A largely nonpolar protein surface bordered by charges and exposed backbone poses a double problem: a binder must cover the hydrocarbon while compensating any polar group that it takes out of water. The site considered here, on a putative quinol monooxygenase from Microbacteriaceae, was of this kind.

The target sequence was: MPTEIITLTVQPGRRAEFLQKVAETGPAYLAQPGVQSARFFTQIDDDDSVLGVIDWASKADLEAAVASPAGQSFLGAIGPLLAGAPAMRLGEAVPA

The starting design, a helical minibinder of 88 residues, was: SEELVEEVESLLGVAVLIVAYRPKFRSQYEELREVARNLRRNVDRAAELVEELIRKAEEAGDESVLGRAYREILGEIRELIRKIREAR

Backbone model:
């Protein structure tokens, strides 16, 4: 069960607008098949960054969700507000 | 029209984020950003950049779900930019 960890650097002064787009279009994206959990954070000590942690049932589900109409709606709403390349990592949990 | 430009900007946003999920396309991030920078001020240059992005995507031959989505999105961007140029 892969976990997606993503850092999204937003254009200066536009983080509130970015979060509004997440609120408007994110629910349909996060309802796609294979989303197990999702949390977003405003980064402490960096006013331009948003952090995301999403658990997926599989990498294939992640890719299908990104390509889906809901995924394109979400990505199209937030993408224009980015200031730099998204930093995305995909990992498997280590039992603790 | 402003609606066409906004639609291209939305599609470029999708493309930028697909690139983040496909390491094979990561090198194209800056080119996609350059299309966005040129869209309102030099649409002929934006069109040239999109053609180069399409050629690179076709040469990569990525038949995954995201590879196909990326090529489809670039095709839509090309068509919308053509309409913007014709409306000048």
């Amino acid at each position: 069960m892969p976990t997606e960890i993503i850092t999204l650097t937003v254009q200066p002064g536009r983080r509130a607008e970015f979060l509004q787009k997440v609120a408007e279009t994110g629910p349909a994206y996060l309802a796609q098949p294979g989303v197990q959990s999702a949390r977003f954070f405003t980064q402490i000590d960096d006013d331009d960054s948003v952090l995301g942690v999403i658990d997926w049932a599989s990498k294939a589900d992640l890719e299908a969700a990104v390509a889906s109409p809901a995924g394109q709606s979400f990505l199209g709403a937030i993408g224009p507000l980015l200031a730099g390349a998204p930093a995305m990592r995909l990992g498997e949990a280590v039992p603790a | 029209s402003e609606e066409l430009v906004e639609e291209v900007e939305s599609l470029l946003g999708v493309a930028v984020l697909i690139v983040a999920y496909r390491p094979k396309f990561r090198s194209q991030y800056e080119e996609l950003r350059e299309v966005a920078r040129n869209l309102r001020r030099n649409v002929d240059r934006a069109a040239e950049l999109v053609e180069e992005l399409i050629r690179k995507a076709e040469e990569a031959g990525d038949e995954s779900v995201l590879g196909r989505a990326y090529r489809e999105i670039l095709g839509e961007i090309r068509e919308l930019i053509r309409k913007i140029r014709e409306a000048r």

All structures and binding effects described here were predicted by computation, and none is an experimental finding.

Versus the starting design, the mutant V14->L, V16->I, R33->H was predicted to bind far worse. Binder L14 reached only the target residues that valine had, Q72 and L75, and I16 remained peripheral. H33 lost arginine's hydrogen bond to the backbone of target A83, and binder S10 no longer rested on target G76. No single change could be blamed.

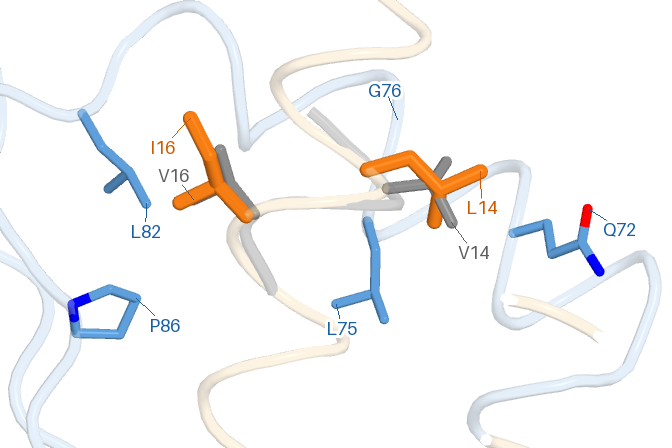
V14->L and V16->I are shown near target Q72, L75 and P86, with old side chains gray, new ones orange and target residues blue. The close-ups each come from a single predicted structure, whose polar contacts are dashed; the description keeps to bonds found in a majority of the models.

With I18->V, Y21->F and V65->T installed, the design was modelled as an inferior binder. Binder F21 retained tyrosine's packing against target E4, L62, V66 and M88 but lacked the hydroxyl that had hydrogen-bonded to E4. That loss was a plausible contributor, since V18 stayed marginal and T65 settled against target E63.

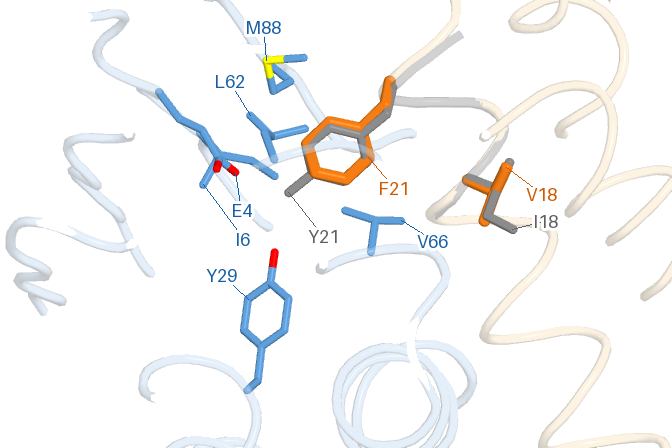
Y21->F and I18->V are shown with target E4, L62, V66 and M88.

With L17->I and R33->H, the binder was predicted to rank below the starting design. Isoleucine, which branches closer to the backbone, kept leucine's contacts with target L75, I78 and L82 but missed P86. H33 again lacked the bond to target A83, so the two losses could not be separated.

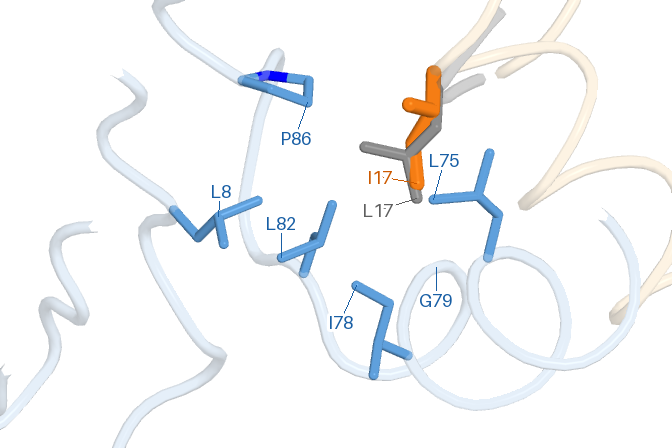
L17->I is shown among target L75, I78, L82 and P86.

For the L17->P mutant, predicted affinity declined sharply. Of leucine's partners on the target, proline retained only L75, and binder S10 lost both its hydrogen bond and its packing at target G76. Lacking an amide hydrogen, proline probably disturbed the binder's first helix as well as leaving nonpolar surface uncovered.

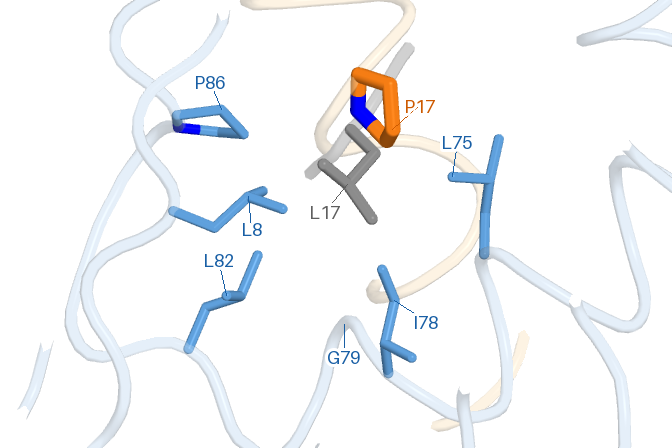
L17->P is shown among target L75, I78, L82 and P86.

Mutant Y21->R behaved in the model as an improved binder and became the best design so far. A salt bridge to target E4 replaced tyrosine's hydrogen bond, while arginine still lay against target V66 and M88. Binder L17 also reached target M88, and V65 met target E63. The charge pairing and added packing apparently outweighed the loss of the binder's R22 salt bridge to target E63 and its R33 bond to target A83.

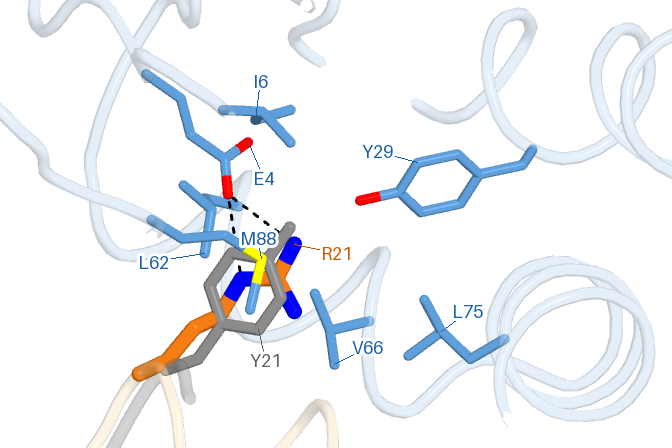
Y21->R is shown with target E4, L62, V66 and M88.

Versus this new best design, the mutant A20->W, R21->F was predicted to bind much more weakly. Tryptophan extended from alanine's sole partner, target P86, to I6 and M88, but phenylalanine could not pair with target E4. Binder L17 also lost target L82 and M88, suggesting that the new contacts came at the expense of existing ones.

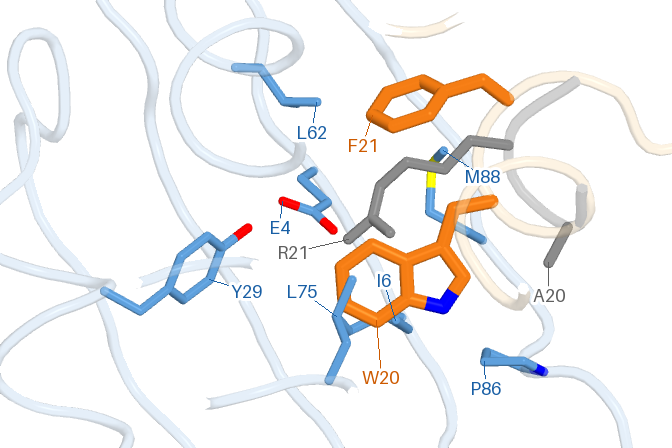
R21->F and A20->W are shown with target E4, I6, P86 and M88.

With R26->M installed, the design was predicted to be a markedly inferior binder. R26, in the binder's second helix, had only grazed target A85, and the mutant could not be placed reliably on the target. The contacts did not explain so large an effect.

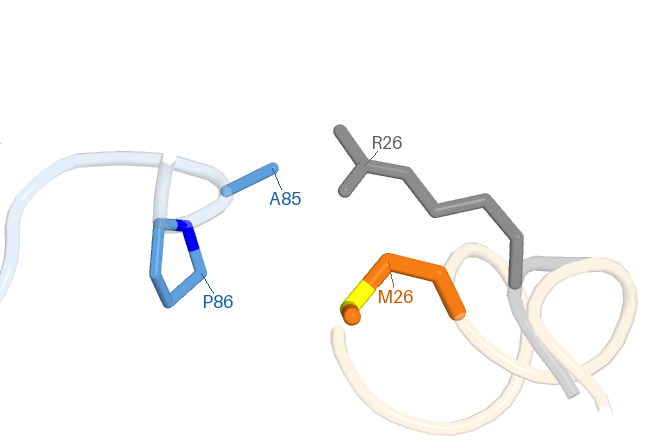
R26->M, laid onto the earlier design's pose, is shown beside target A85 and P86.

With I18->L, R21->Y and R26->E, the binder's computed rank fell below that of the best design so far. The restored tyrosine exchanged the salt bridge to target E4 for a hydrogen bond, and the packing that binder L17 and V65 had gained alongside arginine disappeared. L18 only brushed the target and E26 had no stable partner, although either might have shared responsibility.

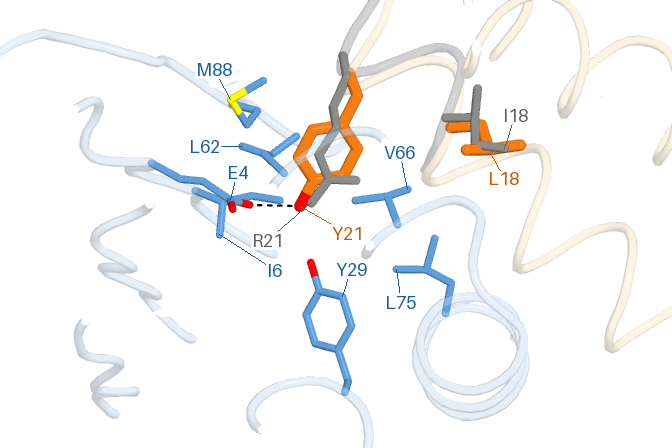
R21->Y and I18->L are shown with target E4, V66, L75 and M88.

For the mutant L17->W, R21->Y, V65->I, modelled affinity declined. Tryptophan reached target L8 but gave up M88, I65 spread from target E63 to A64 and A67, and binder R22 regained its salt bridge to E63. Against these gains, the salt bridge to target E4 was lost, as were the binder's S10 bond to target G76 and V14 contact with target L75. The bulky indole may have displaced the helix, but its effect was not isolated.

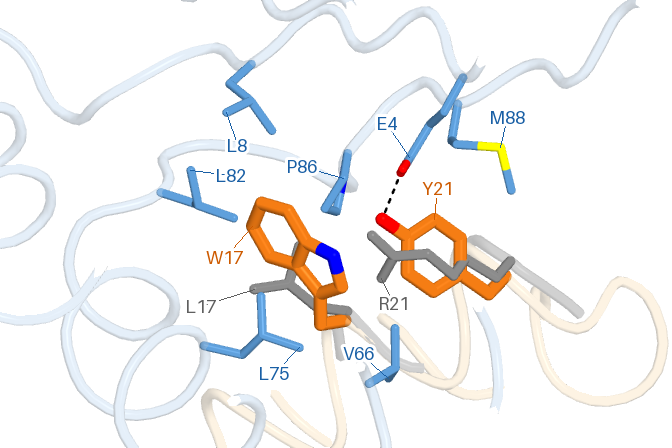
L17->W and R21->Y are shown with target E4, L8, L75 and M88.

Mutant A20->E, R21->Y behaved in the prediction as a severely compromised binder. Glutamate added packing against target A87 and M88 and a hydrogen bond to the M88 backbone, while tyrosine again forfeited the salt bridge to target E4. Binder V16 and L17 lost target P86 and M88, respectively. Partly burying a carboxylate may have cost more than its new bond returned.

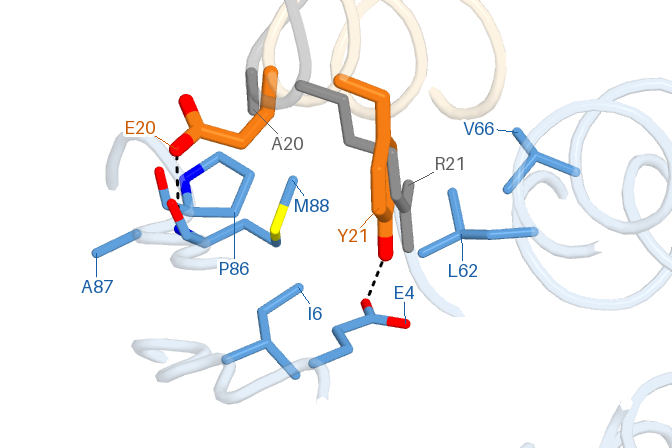
R21->Y and A20->E are shown with target E4, P86, A87 and M88.

Versus the best design so far, which still carried only Y21->R, the mutant L17->F, E76->K was predicted to bind better, and both changes were kept. Phenylalanine preserved leucine's contacts with target L75, I78, L82, P86 and M88 and added L8 and G79, while binder R21 gained target L62. Because K76, in the binder's fourth helix, only skimmed target Q72, fuller occupation of this nonpolar pocket was the likelier cause, although the charge reversal could have contributed.

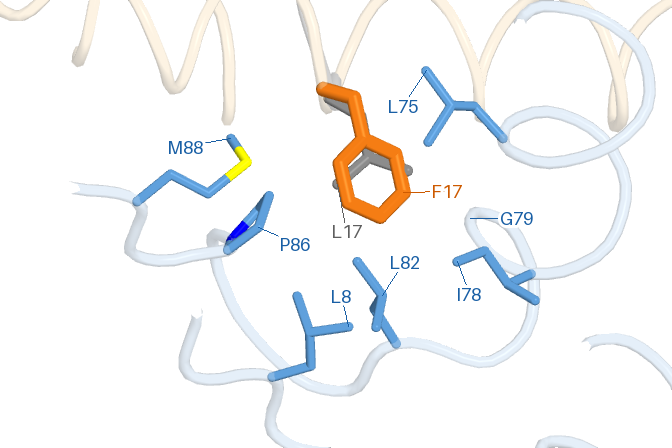
L17->F is shown among target L8, L75, I78, G79, L82 and M88.

With A20->V, R21->M and R33->E installed, the design was modelled as a roughly equivalent binder and was not adopted. Valine stayed on target P86, methionine lay against target L62, V66 and M88 without pairing with E4, and E33 made no lasting contact. Binder F17 and Y29 also shed some interactions. The contacts did not fully explain this tolerance, though methionine's flexible nonpolar chain may have offset the missing salt bridge.

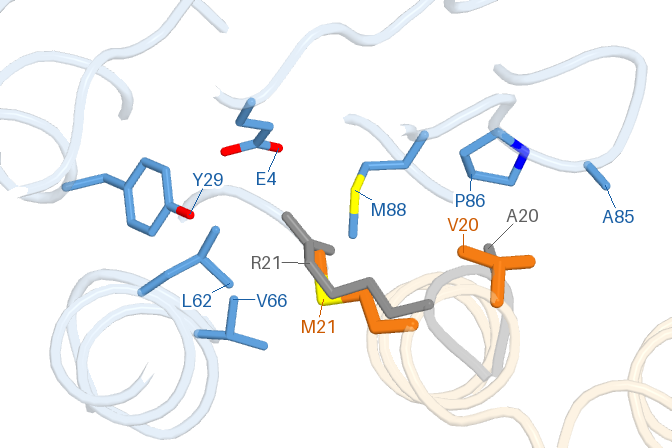
R21->M and A20->V are shown with target E4, L62, V66 and P86.

With F17->M and V65->I, the binder was expected to rank below the best design so far. Methionine held target L75, P86 and M88 but lost L8, I78, G79 and L82. Since I65 met target E63 just as valine had, an underfilled pocket was the more probable explanation.

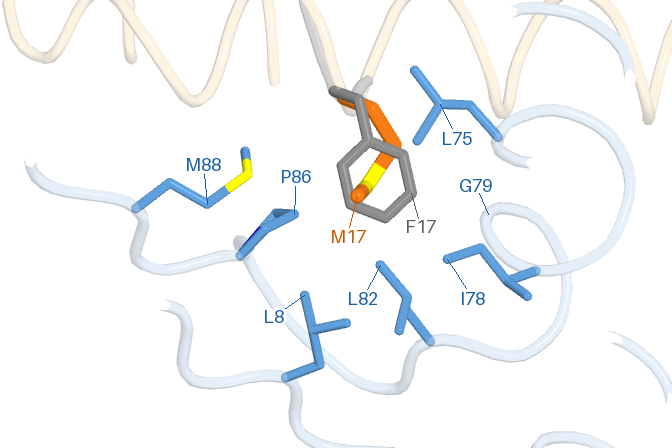
F17->M is shown among target L8, L75, I78, L82 and M88.

For the mutant V14->Y, V16->I, F25->L, predicted affinity improved, and all three changes were carried forward. Tyrosine kept valine's contacts with target Q72 and L75, extended to V66 and G71, and hydrogen-bonded to the V66 backbone. I16 remained on target P86, and binder position 25 had no persistent target contact in either form. Y14 thus seemed the main source of the gain, which came despite binder R22 approaching the like charge of target K59.

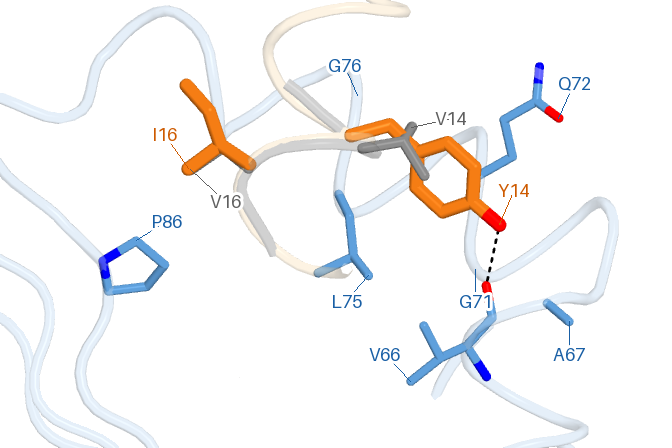
V14->Y and V16->I are shown with target V66, G71, Q72, L75 and P86.

Mutant Y14->L, F17->L behaved in the model as a compromised binder relative to this new best design. L14 lost the backbone hydrogen bond and the reach to target V66 and G71, and L17 lost target L8 and G79. These were the contacts that the two rings had introduced, supporting the inference that they mattered.

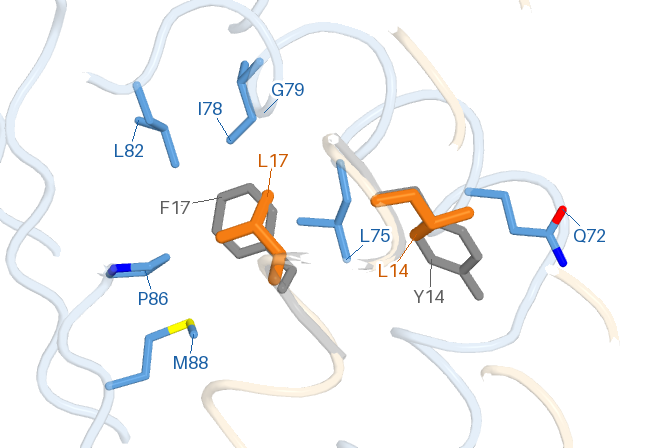
F17->L and Y14->L are shown with target Q72, L75, G79 and L82.

Versus the best design so far, the mutant Y14->T, F17->R, A20->S was predicted to bind far worse. No reliable bound arrangement emerged, so its contacts could not be assigned. Directing a charge into the nonpolar pocket that F17 had filled was a likely cause, perhaps compounded by removal of the Y14 ring.

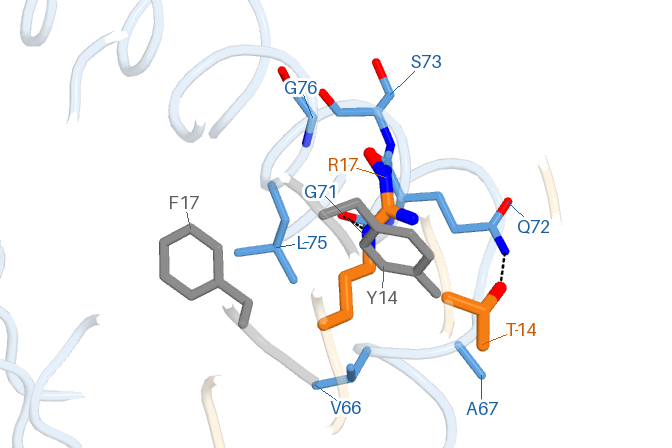
F17->R and Y14->T are shown with target V66, G71, Q72 and L75.

With S10->Q and A20->W installed, the design was computed to bind about equally well, and neither change was kept. Glutamine still touched target G76 but lost serine's hydrogen bond to its backbone. Tryptophan covered target A85 as well as P86. Bulk at binder position 20 could therefore be accommodated, suggesting that the earlier A20->W result depended on the accompanying R21->F or on the different background.

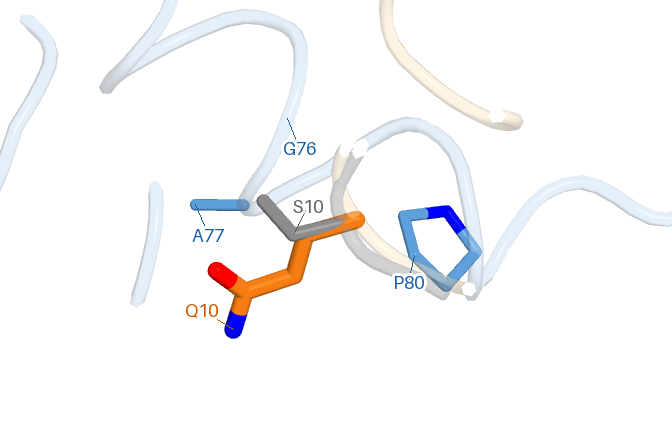
S10->Q is shown beside target G76, A77 and P80.

With R33->N, the binder was predicted to rank alongside the best design so far, which was retained. Asparagine lost arginine's hydrogen bond to the backbone of target A83 and found no stable replacement. Made alone, this change indicated that the bond contributed little in this design.

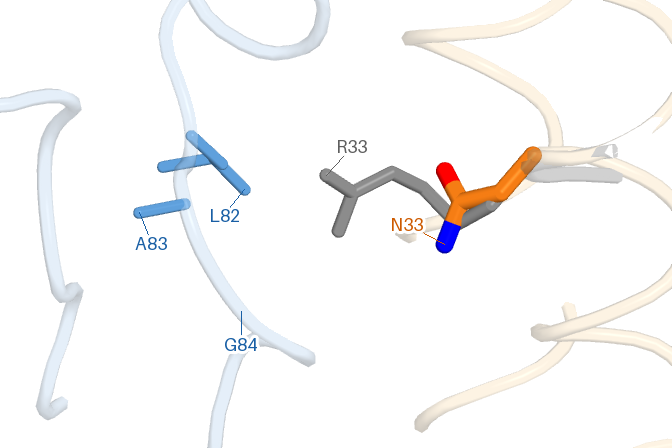
R33->N is shown beside target L82, A83 and G84.

The best design overall combined V14->Y, V16->I, L17->F, Y21->R, F25->L and E76->K. It was predicted to bind far better than the starting design, and its interface was modelled with confidence.

Its sequence was: SEELVEEVESLLGYAIFIVARRPKLRSQYEELREVARNLRRNVDRAAELVEELIRKAEEAGDESVLGRAYREILGKIRELIRKIREAR

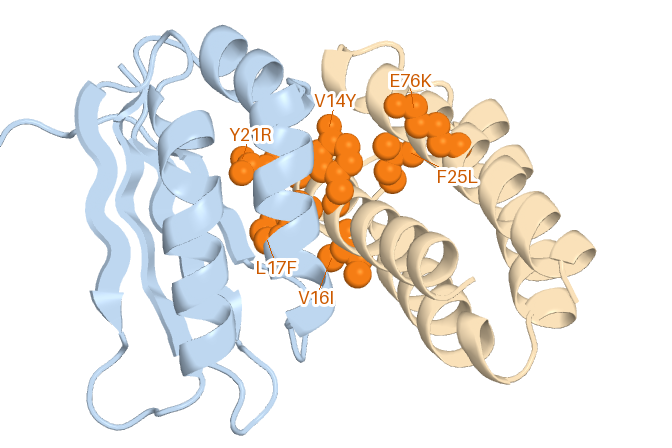
The final complex is shown with the target pale blue, the binder pale orange and the side chains that differ from the start as orange spheres.

Taken together, the predictions favored an interface carried by positions 14, 17 and 21 on one face of the binder's first helix. At 17 they favored phenylalanine, filling the pocket lined by target L8, L75, I78, L82, P86 and M88; designs with aliphatic residues or tryptophan there fared less well, and those with proline or arginine far worse. At 14 they favored tyrosine, which combined packing with a hydrogen bond to the backbone of target V66. At 21 they favored arginine paired with target E4 over either aromatic residue tried, although methionine was tolerated in one combination. Several of these preferences rested on grouped changes and remained inferences.

Around this core, binder S10, Y29 and R33 bonded to the target backbone, but the bonds from S10 and R33 appeared dispensable. Position 20 accepted small or large nonpolar side chains against target P86. The predictions argued against replacing binder R26, although its contacts gave no reason, against interrupting the first helix, and, more tentatively, against placing a charge on the nonpolar surface at position 17 or 20.